# Varying a minibinder against a WXG100 protein

The surface at issue here is mostly helical, with a few loops at its margins. It offers a binder hydrophobic side chains such as leucine, methionine and phenylalanine, interspersed with arginines and acidic residues. It belongs to our target, a WXG100 family type VII secretion target from Streptosporangiaceae.

Target sequence: MSHSADHMVPNPRHQLMERTLAELRTRVEALEAALDSPHRQFTGQPVWVGPVARRFAEDLSARRARLRQAAHAMIADLEGELRAVPTKVPSTKIPPSRGGW

Starting binder: MSKEELEELKEELEEQREAAEEIAELMKKFKKAMEEELEEEEEEEEEEEELEEEIKKWSKRLEEFYKAQEEAHKEWDKL

Co-folded model of the target and the binder:
């Protein structure tokens, strides 16, 4: 019986992470576009002025920065994990089913 | 600020919220797929431990993202 006759096949975990990263990048780009327009309105050339508007603009800017940072941290972590996960594994390690993605 | 300008800004902030939710949905699907793989790999303790640590890491990232999204919603409530 040939024990290591199992061939190397694409690693489903690596494939899942690769697909997720590609989609995550696309969605983060959409998030950044959605974040940039109100940020410029309130911090650059505001159409609403006064102390209340200024405080709101400062709060919005701070929360925008945190949301961007969280999104980019997810991208960076996934990129790092992809480098650590093997692209191929022995066929005996393939799960019986692939989950939703 | 005119009523029309305020309404336009609210629409842009809603688009921002929707974009953030699309990311959260993606990562929730990713986490679920990894959890299903964990159930299939119960028989190899080392790989199970590695997968559990990955799931925990992604759960923490998702929680941080939801928290940032909630803080943004507080700004919307001020309008």
């Amino acid at each position: 019986m040939s024990h290591s006759a199992d061939h190397m096949v694409p690693n489903p975990r690596h494939q899942l992470m690769e697909r997720t990263l590609a989609e995550l990048r696309t969605r983060v780009e959409a998030l950044e576009a959605a974040l940039d327009s109100p940020h410029r309105q309130f911090t650059g050339q505001p159409v609403w002025v006064g102390p209340v508007a200024r405080r709101f603009a400062e709060d919005l800017s701070a929360r925008r920065a945190r949301l961007r940072q969280a999104a980019h941290a997810m991208i960076a972590d996934l990129e790092g994990e992809l480098r650590a996960v093997p692209t191929k594994v022995p066929s005996t390690k393939i799960p019986p089913s692939r989950g939703g993605w | 600020m005119s009523k029309e300008e305020l309404e336009e800004l609210k629409e842009e902030l809603e688009e921002q919220r929707e974009a953030a939710e699309e990311i959260a949905e993606l990562m929730k699907k990713f986490k679920k797929a990894m959890e299903e793989e964990l159930e299939e790999e119960e028989e190899e303790e080392e790989e199970e431990e590695e997968l559990e640590e990955e799931i925990k890491k992604w759960s923490k990232r998702l929680e941080e993202f939801y928290k940032a999204q909630e803080e943004a919603h507080k700004e919307w409530d001020k309008l």

Nobody measured binding here; every structure and effect came from a structure prediction model.

We began with this 79-residue minibinder, which the model could not place reliably on the target. A script chose the mutations, and each variant was compared with the best design up to that point, which we will call the reference.

## 1. Position 40

We first had glutamine in place of the binder's Glu40, and predicted binding was unchanged. The mutation removed a negative charge, but the binder's placement was uncertain both before and after, leaving no contacts to interpret. The starting design remained the reference.

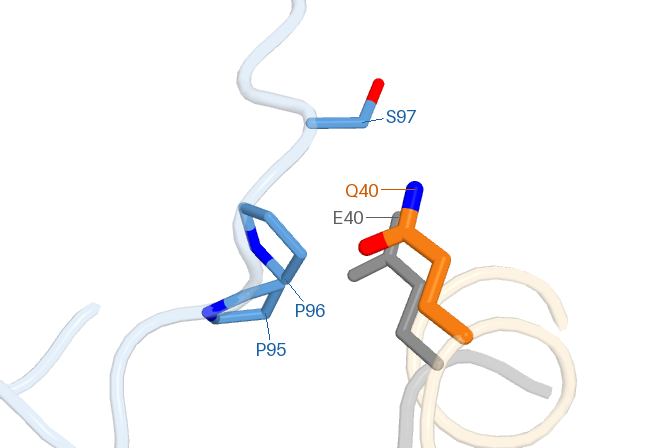
Glutamine in place of binder Glu40 near target Pro95, Pro96 and Ser97, with the old side chain gray, the new one orange and target residues blue. Dashes in these pictures mark polar contacts in a single prediction; a bond that most other predictions lack is treated as absent in the text.

## 2. Positions 22 and 58

With serine in place of Glu22 and histidine in place of Trp58, predicted binding was improved, and the binder now had a definite pose. Ser22, in its first helix, hydrogen-bonded to target Arg27 through both backbone and side chain. His58, in its second, lay against target Glu81 and hydrogen-bonded to it.

Both new residues were smaller and had found polar partners, though we cannot divide the credit. This variant became the reference.

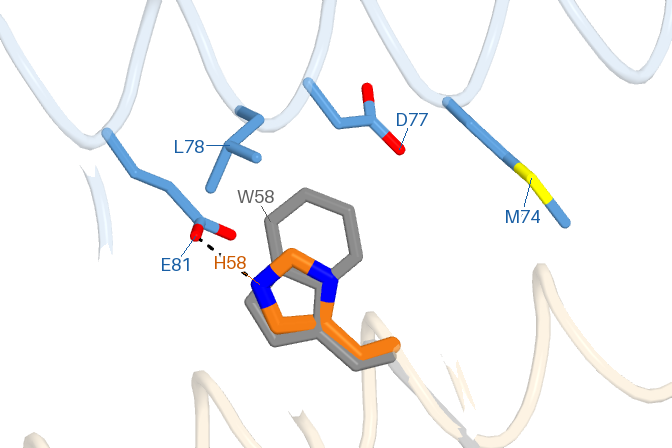
Histidine in place of binder Trp58, with target Met74, Asp77, Leu78 and Glu81.

## 3. Position 33

Histidine in place of Ala33 was predicted to be tolerated. Either residue touched target Leu16, and elsewhere binder Glu54 gained contact with target Glu81. There was apparently room for a ring here but little reward, so alanine stayed.

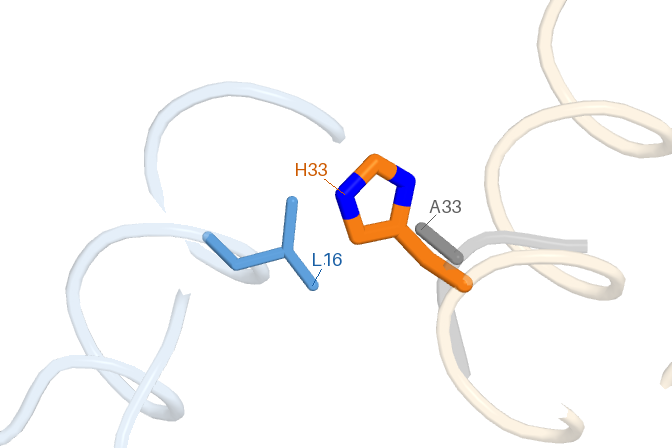
Histidine in place of binder Ala33, beside target Leu16.

## 4. Positions 69 and 75

Next came methionine in place of Gln69 and phenylalanine in place of Glu75, a pair predicted to stabilize the complex. Position 69 only grazed target Leu67, before and after. Glu75 had formed a salt bridge with target Arg63 while sitting close to the like charge of Asp59. Phe75 instead rested against target Phe56, Asp59, Leu60 and Arg63.

Trading mixed electrostatics for nonpolar packing may have helped in this background, but neither mutation was tested alone. Both were carried forward.

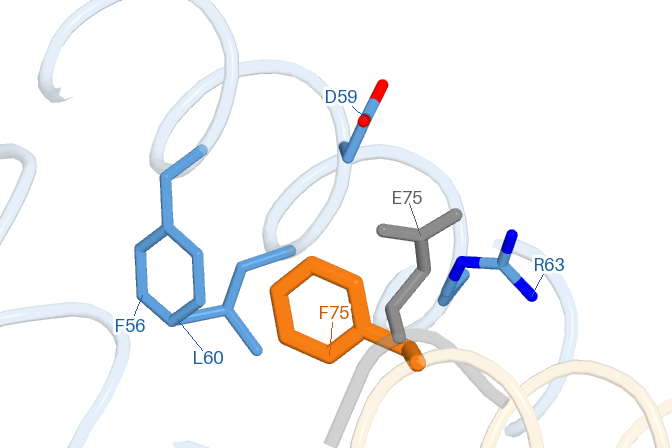
Phenylalanine in place of binder Glu75, with target Phe56, Asp59, Leu60 and Arg63.

## 5. Position 57

Valine in place of Lys57 left predicted affinity about where it was. Valine preserved the contact with target Asp77 but gave up lysine's salt bridge to Glu81, which suggests that this bridge contributed little. The reference kept its lysine.

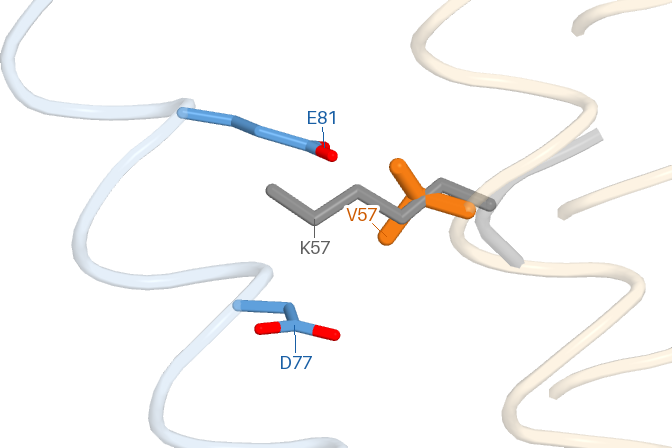
Valine in place of binder Lys57, near target Asp77 and Glu81.

## 6. Positions 27 and 37

Leucine in place of Met27, together with alanine in place of Glu37, was predicted to be severely damaging. Binder Met27 had nestled against target Leu24 and Met74, and Glu37 against target Arg13; now no reliable pose remained.

Branched leucine may have fitted poorly where flexible methionine had lain, or alanine may have been too short to reach Arg13. Neither was kept.

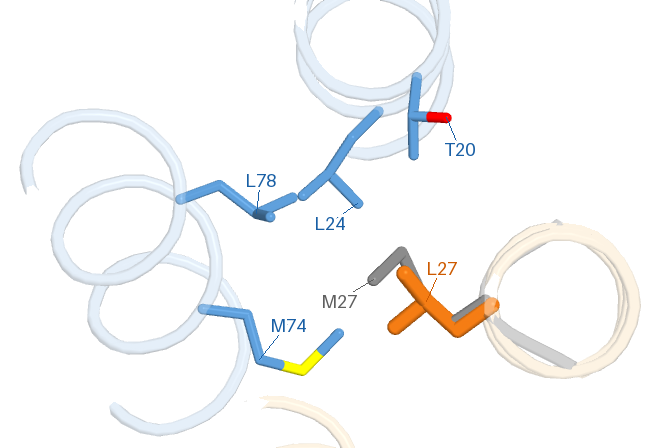
Leucine in place of binder Met27, with target Thr20, Leu24, Met74 and Leu78.

## 7. Positions 27 and 75

For tryptophan in place of Met27 and methionine in place of Phe75, predicted affinity decreased sharply. The model could no longer settle on a pose, so we lost the packing of position 27 on target Leu24 and Met74, and that of position 75 around target Phe56.

Tryptophan's rigid rings could have crowded the interface, although this variant alone could not separate the two mutations. The reference stood.

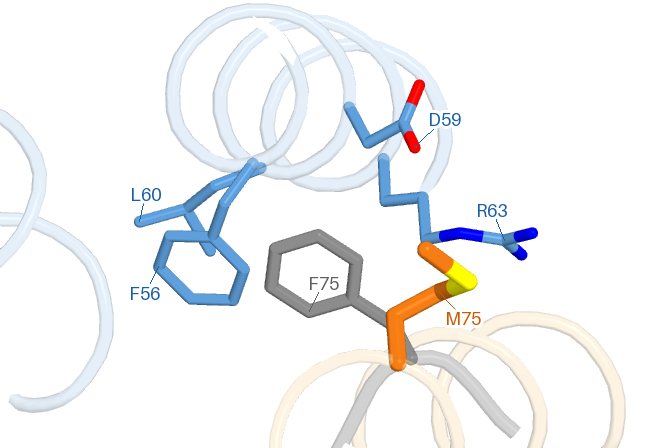
Methionine in place of binder Phe75, with target Phe56, Asp59, Leu60 and Arg63.

## 8. Positions 26 and 44

Arginine in place of Leu26 and glutamine in place of Glu44 were together predicted to destabilize the complex greatly. Binder Leu26 had been surrounded by target Thr20, Glu23, Leu24 and Arg27, whereas Glu44, in the binder's loop, had merely brushed target Lys93.

With no dependable pose to inspect, we can only suspect the arginine, which brought a long, charged side chain into a snug site. The variant was dropped.

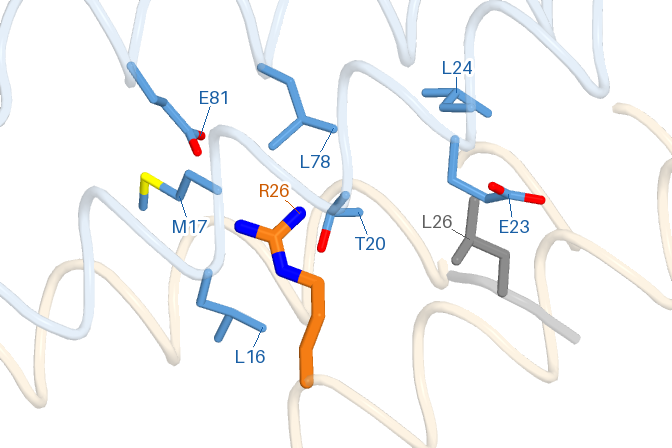
Arginine in place of binder Leu26, with the variant laid onto the earlier design's pose among target residues including Thr20, Glu23 and Leu24.

## 9. Position 37

Methionine in place of Glu37 was predicted to be advantageous. Glutamate had touched only target Arg13, without a salt bridge. Methionine kept that contact and also reached Pro12 and Leu16, so its long, uncharged side chain probably covered this patch better. This became the reference.

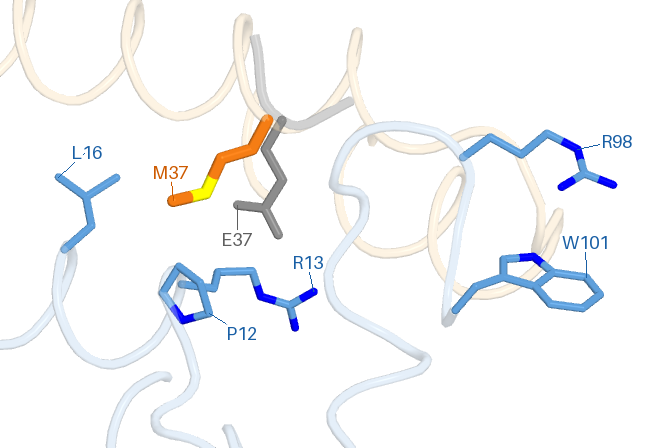
Methionine in place of binder Glu37, with target Pro12, Arg13, Leu16, Arg98 and Trp101.

## 10. Position 30

When we had tyrosine in place of Phe30, predicted binding was essentially unchanged. Both rings sat against target Leu16, Met17, Thr20 and Leu78, although binder Met37 slipped away from target Pro12. The added hydroxyl seemed to fit without contributing anything, and phenylalanine stayed.

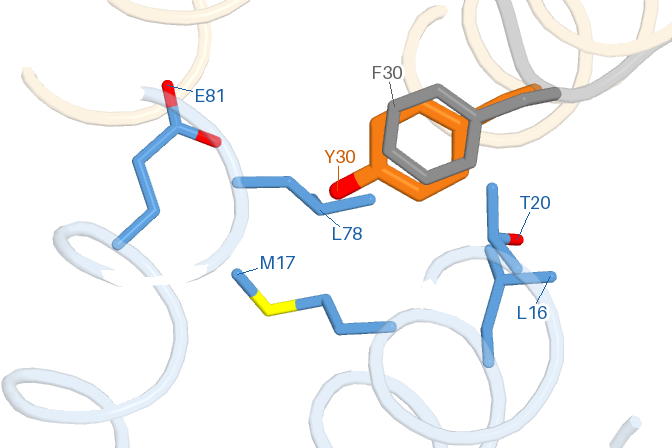
Tyrosine in place of binder Phe30, with target Leu16, Met17, Thr20, Leu78 and Glu81.

## 11. Position 75

Methionine in place of Phe75, this time alone, was predicted to be tolerated. In the current reference, phenylalanine contacted target Phe56, Asp59 and Arg63; methionine did likewise and added Leu60.

A ring was evidently unnecessary here. That points to Trp27 as the likelier problem in variant 7, though the background had since changed. We continued with Phe75.

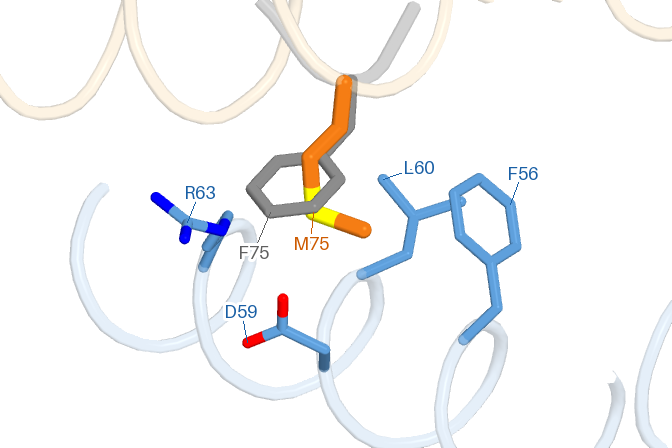
Methionine in place of binder Phe75, beside target Phe56, Asp59, Leu60 and Arg63.

## 12. Positions 37 and 75

Isoleucine in place of Met37 and glutamate in place of Phe75 made no appreciable difference to predicted binding. Ile37 held on to target Arg13 but lost Pro12 and Leu16. Glu75 kept phenylalanine's neighbors, restoring both the salt bridge to target Arg63 and the unfavorable proximity to Asp59. Binder Glu12 also picked up target Pro38.

Position 75 thus looked permissive, which cautions against crediting phenylalanine for variant 4. Neither mutation was adopted.

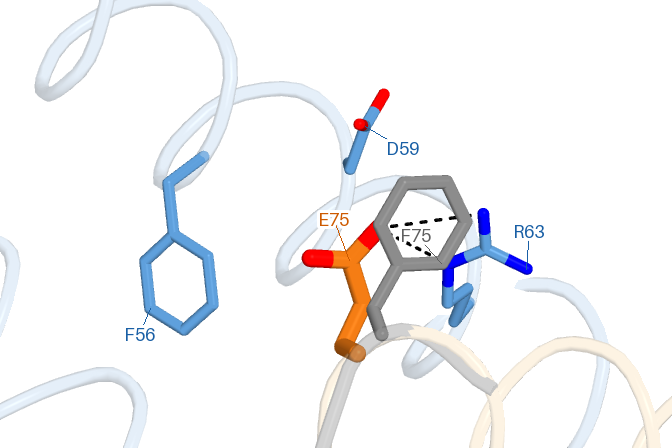
Glutamate in place of binder Phe75, with target Phe56, Asp59 and Arg63.

## 13. Positions 5 and 30

With phenylalanine in place of Glu5 and glutamine in place of Phe30, predicted binding was greatly reduced. Glu5 had lacked a steady partner, while Phe5 met target Gln41, Phe42 and Val47. Gln30 still touched target Leu16 and hydrogen-bonded to Thr20, but lost Met17 and Leu78. Elsewhere, binder Leu9 and Glu12 gained contacts, and binder Trp76 left target Leu60.

Perhaps the new contacts could not repay the loss of aromatic packing at position 30. The pair was discarded.

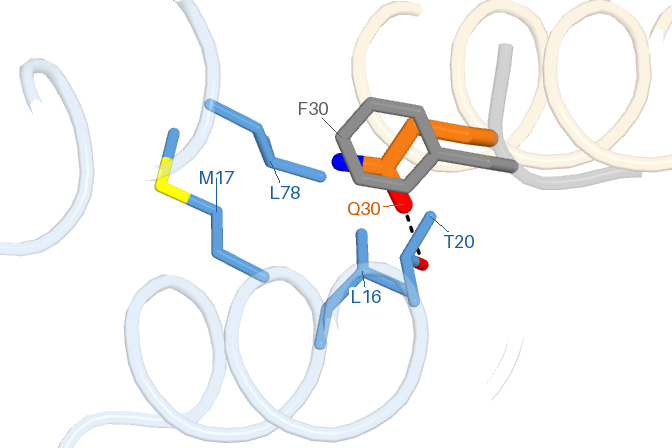
Glutamine in place of binder Phe30, with target Leu16, Met17, Thr20 and Leu78.

## 14. Positions 16 and 41

Then came glutamate in place of Gln16 and leucine in place of Glu41, predicted to be highly damaging. Binder Gln16 had touched target Ala34 and Leu35 and hydrogen-bonded to the backbone of Ala34, while the loop residue Glu41 had made no lasting contact. The variant had no trustworthy pose.

Glutamine's amide can donate a hydrogen bond to a backbone carbonyl, and charged glutamate cannot. That is a plausible cause, although Leu41 may have contributed. The reference was retained.

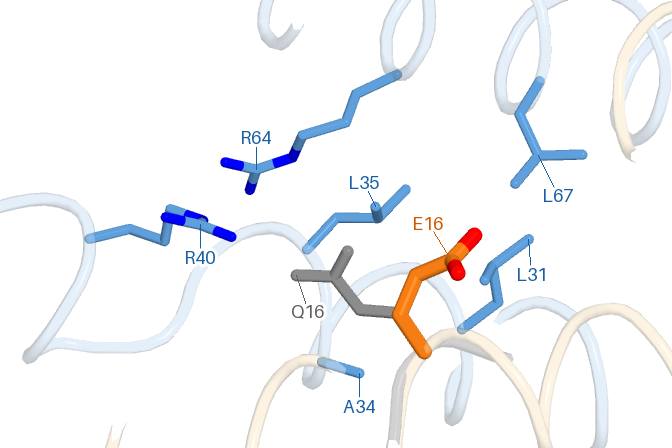
Glutamate in place of binder Gln16, with the variant laid onto the earlier design's pose among target residues including Leu31, Ala34 and Leu35.

## 15. Position 51

Predicted affinity increased with isoleucine in place of Leu51. Both isomers leaned on target Arg13, so the local contact does not explain the gain. Elsewhere, binder Glu47 formed a salt bridge with Arg13 and binder Met1 reached target Phe42. Meanwhile, binder Glu71 lost its bridge to target Arg63, and Trp76 its contact with target Leu60.

The different branching may have shifted how the binder sat. We carried Ile51 forward.

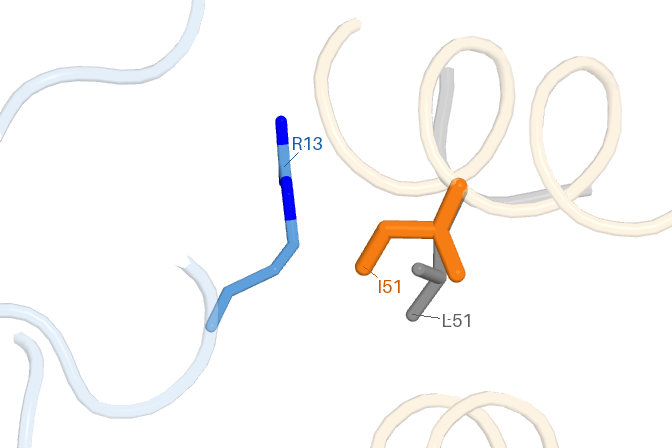
Isoleucine in place of binder Leu51, beside target Arg13.

## 16. Positions 57 and 65

Leucine in place of Lys57, combined with proline in place of Phe65, was predicted to destabilize the complex severely. Lys57 had touched target Asp77, and Phe65 had filled a hydrophobic patch of target Leu31, Leu67, Ala70, Ala71 and Met74. Neither replacement made steady contact. Binder Ile23 and Glu41 found new partners, but Met1 and Glu47 lost contacts.

Since valine had been tolerated at 57, proline is the stronger suspect: it removed the ring and probably disrupted the second helix. The variant was set aside.

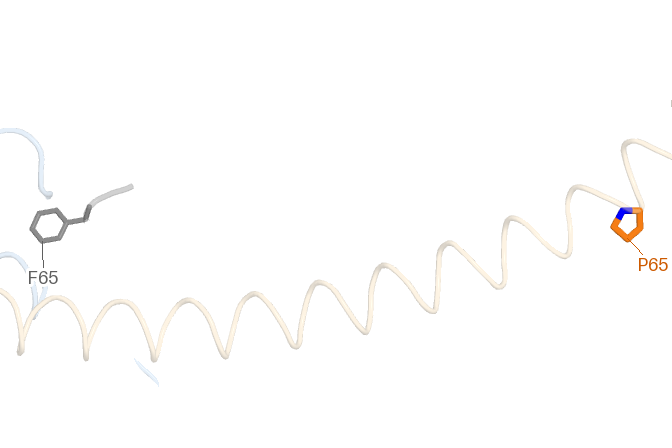
Proline in place of binder Phe65, with the old binder laid onto the new pose and no target residue close enough to draw.

## 17. Positions 5 and 19

Glutamine in place of Glu5 and methionine in place of Ala19 left predicted binding unchanged. Position 5 remained peripheral, skimming target Trp48 instead of His39, Phe42 and Gln45. Met19 extended alanine's contact with target Leu31 to Ala30.

Binder Leu9 and Leu13 gained target Pro38, but Ser22 lost a hydrogen bond to target Arg27. These changes may have offset one another, and the reference stayed.

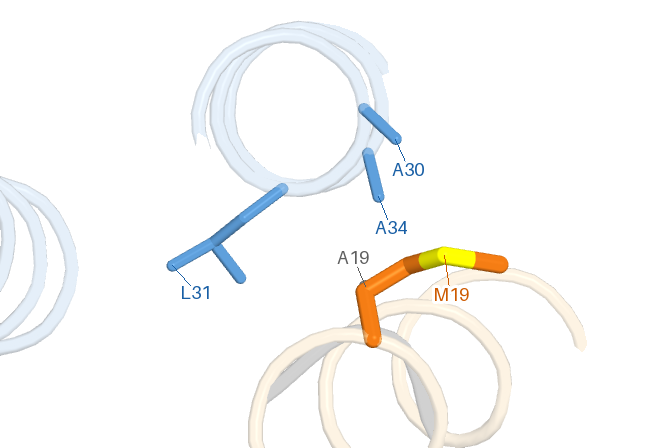
Methionine in place of binder Ala19, with target Ala30, Leu31 and Ala34.

## 18. Position 30

Isoleucine in place of Phe30 caused a large decrease in predicted affinity. The ring had spanned target Leu16, Met17, Thr20 and Leu78, and without it the model could not place the binder with confidence.

Recall that tyrosine had been tolerated, while the variant carrying glutamine had fared poorly. Hydrophobicity alone was apparently insufficient, and the site seemed to need a broad, flat ring. Phe30 was kept.

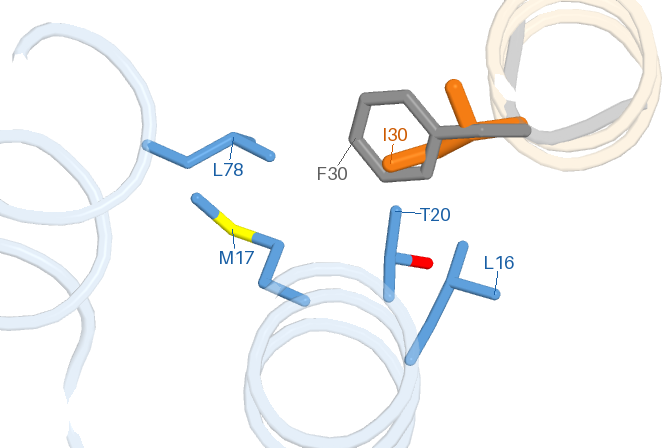
Isoleucine in place of binder Phe30, with target Leu16, Met17, Thr20 and Leu78.

## What this target wants from a binder

The best design overall was variant 15, which carried Ser22, Met37, Ile51, His58, Met69 and Phe75. Its modelled interface was confident, and its predicted binding was greatly improved over the start.

Final binder: MSKEELEELKEELEEQREAAESIAELMKKFKKAMEEMLEEEEEEEEEEEEIEEEIKKHSKRLEEFYKAMEEAHKFWDKL

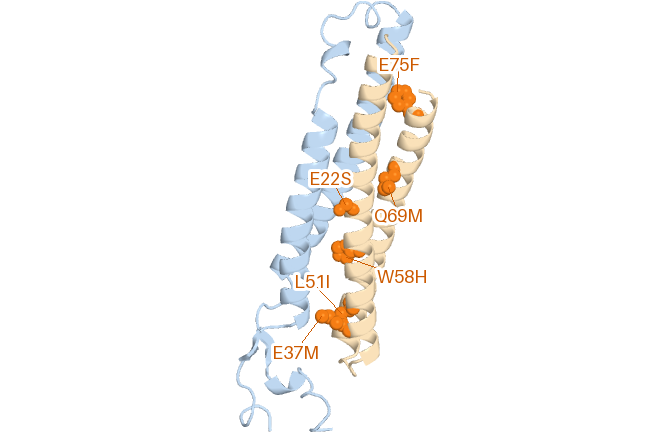
The whole final complex, with the target pale blue, the binder pale orange and side chains that differ from the start as orange spheres.

The predictions favored a hydrophobic center built from both binder helices. The clearest requirement was an aromatic ring at position 30, facing target Leu16, Met17, Thr20 and Leu78. Paired mutations also suggested keeping Leu26 and flexible Met27 against target Leu24, and Phe65 on the patch around target Leu31 and Met74.

Around that center, the predictions favored Met37 and Ile51 near target Arg13, which also formed salt bridges with binder Glu47, Glu50 and Glu54. Small or polar hydrogen-bonding residues suited the rest: Gln16 at the backbone of target Ala34, and the jointly introduced Ser22 and His58 at target Arg27 and Glu81. Binder positions 33, 57 and 75 were more forgiving.

The model argued against losing the ring at 30 and, less directly, against charge at 16 or 26, branched or bulky replacements at 27, and proline at 65. Extra contacts at the margins brought no predicted rescue when the central ring was gone.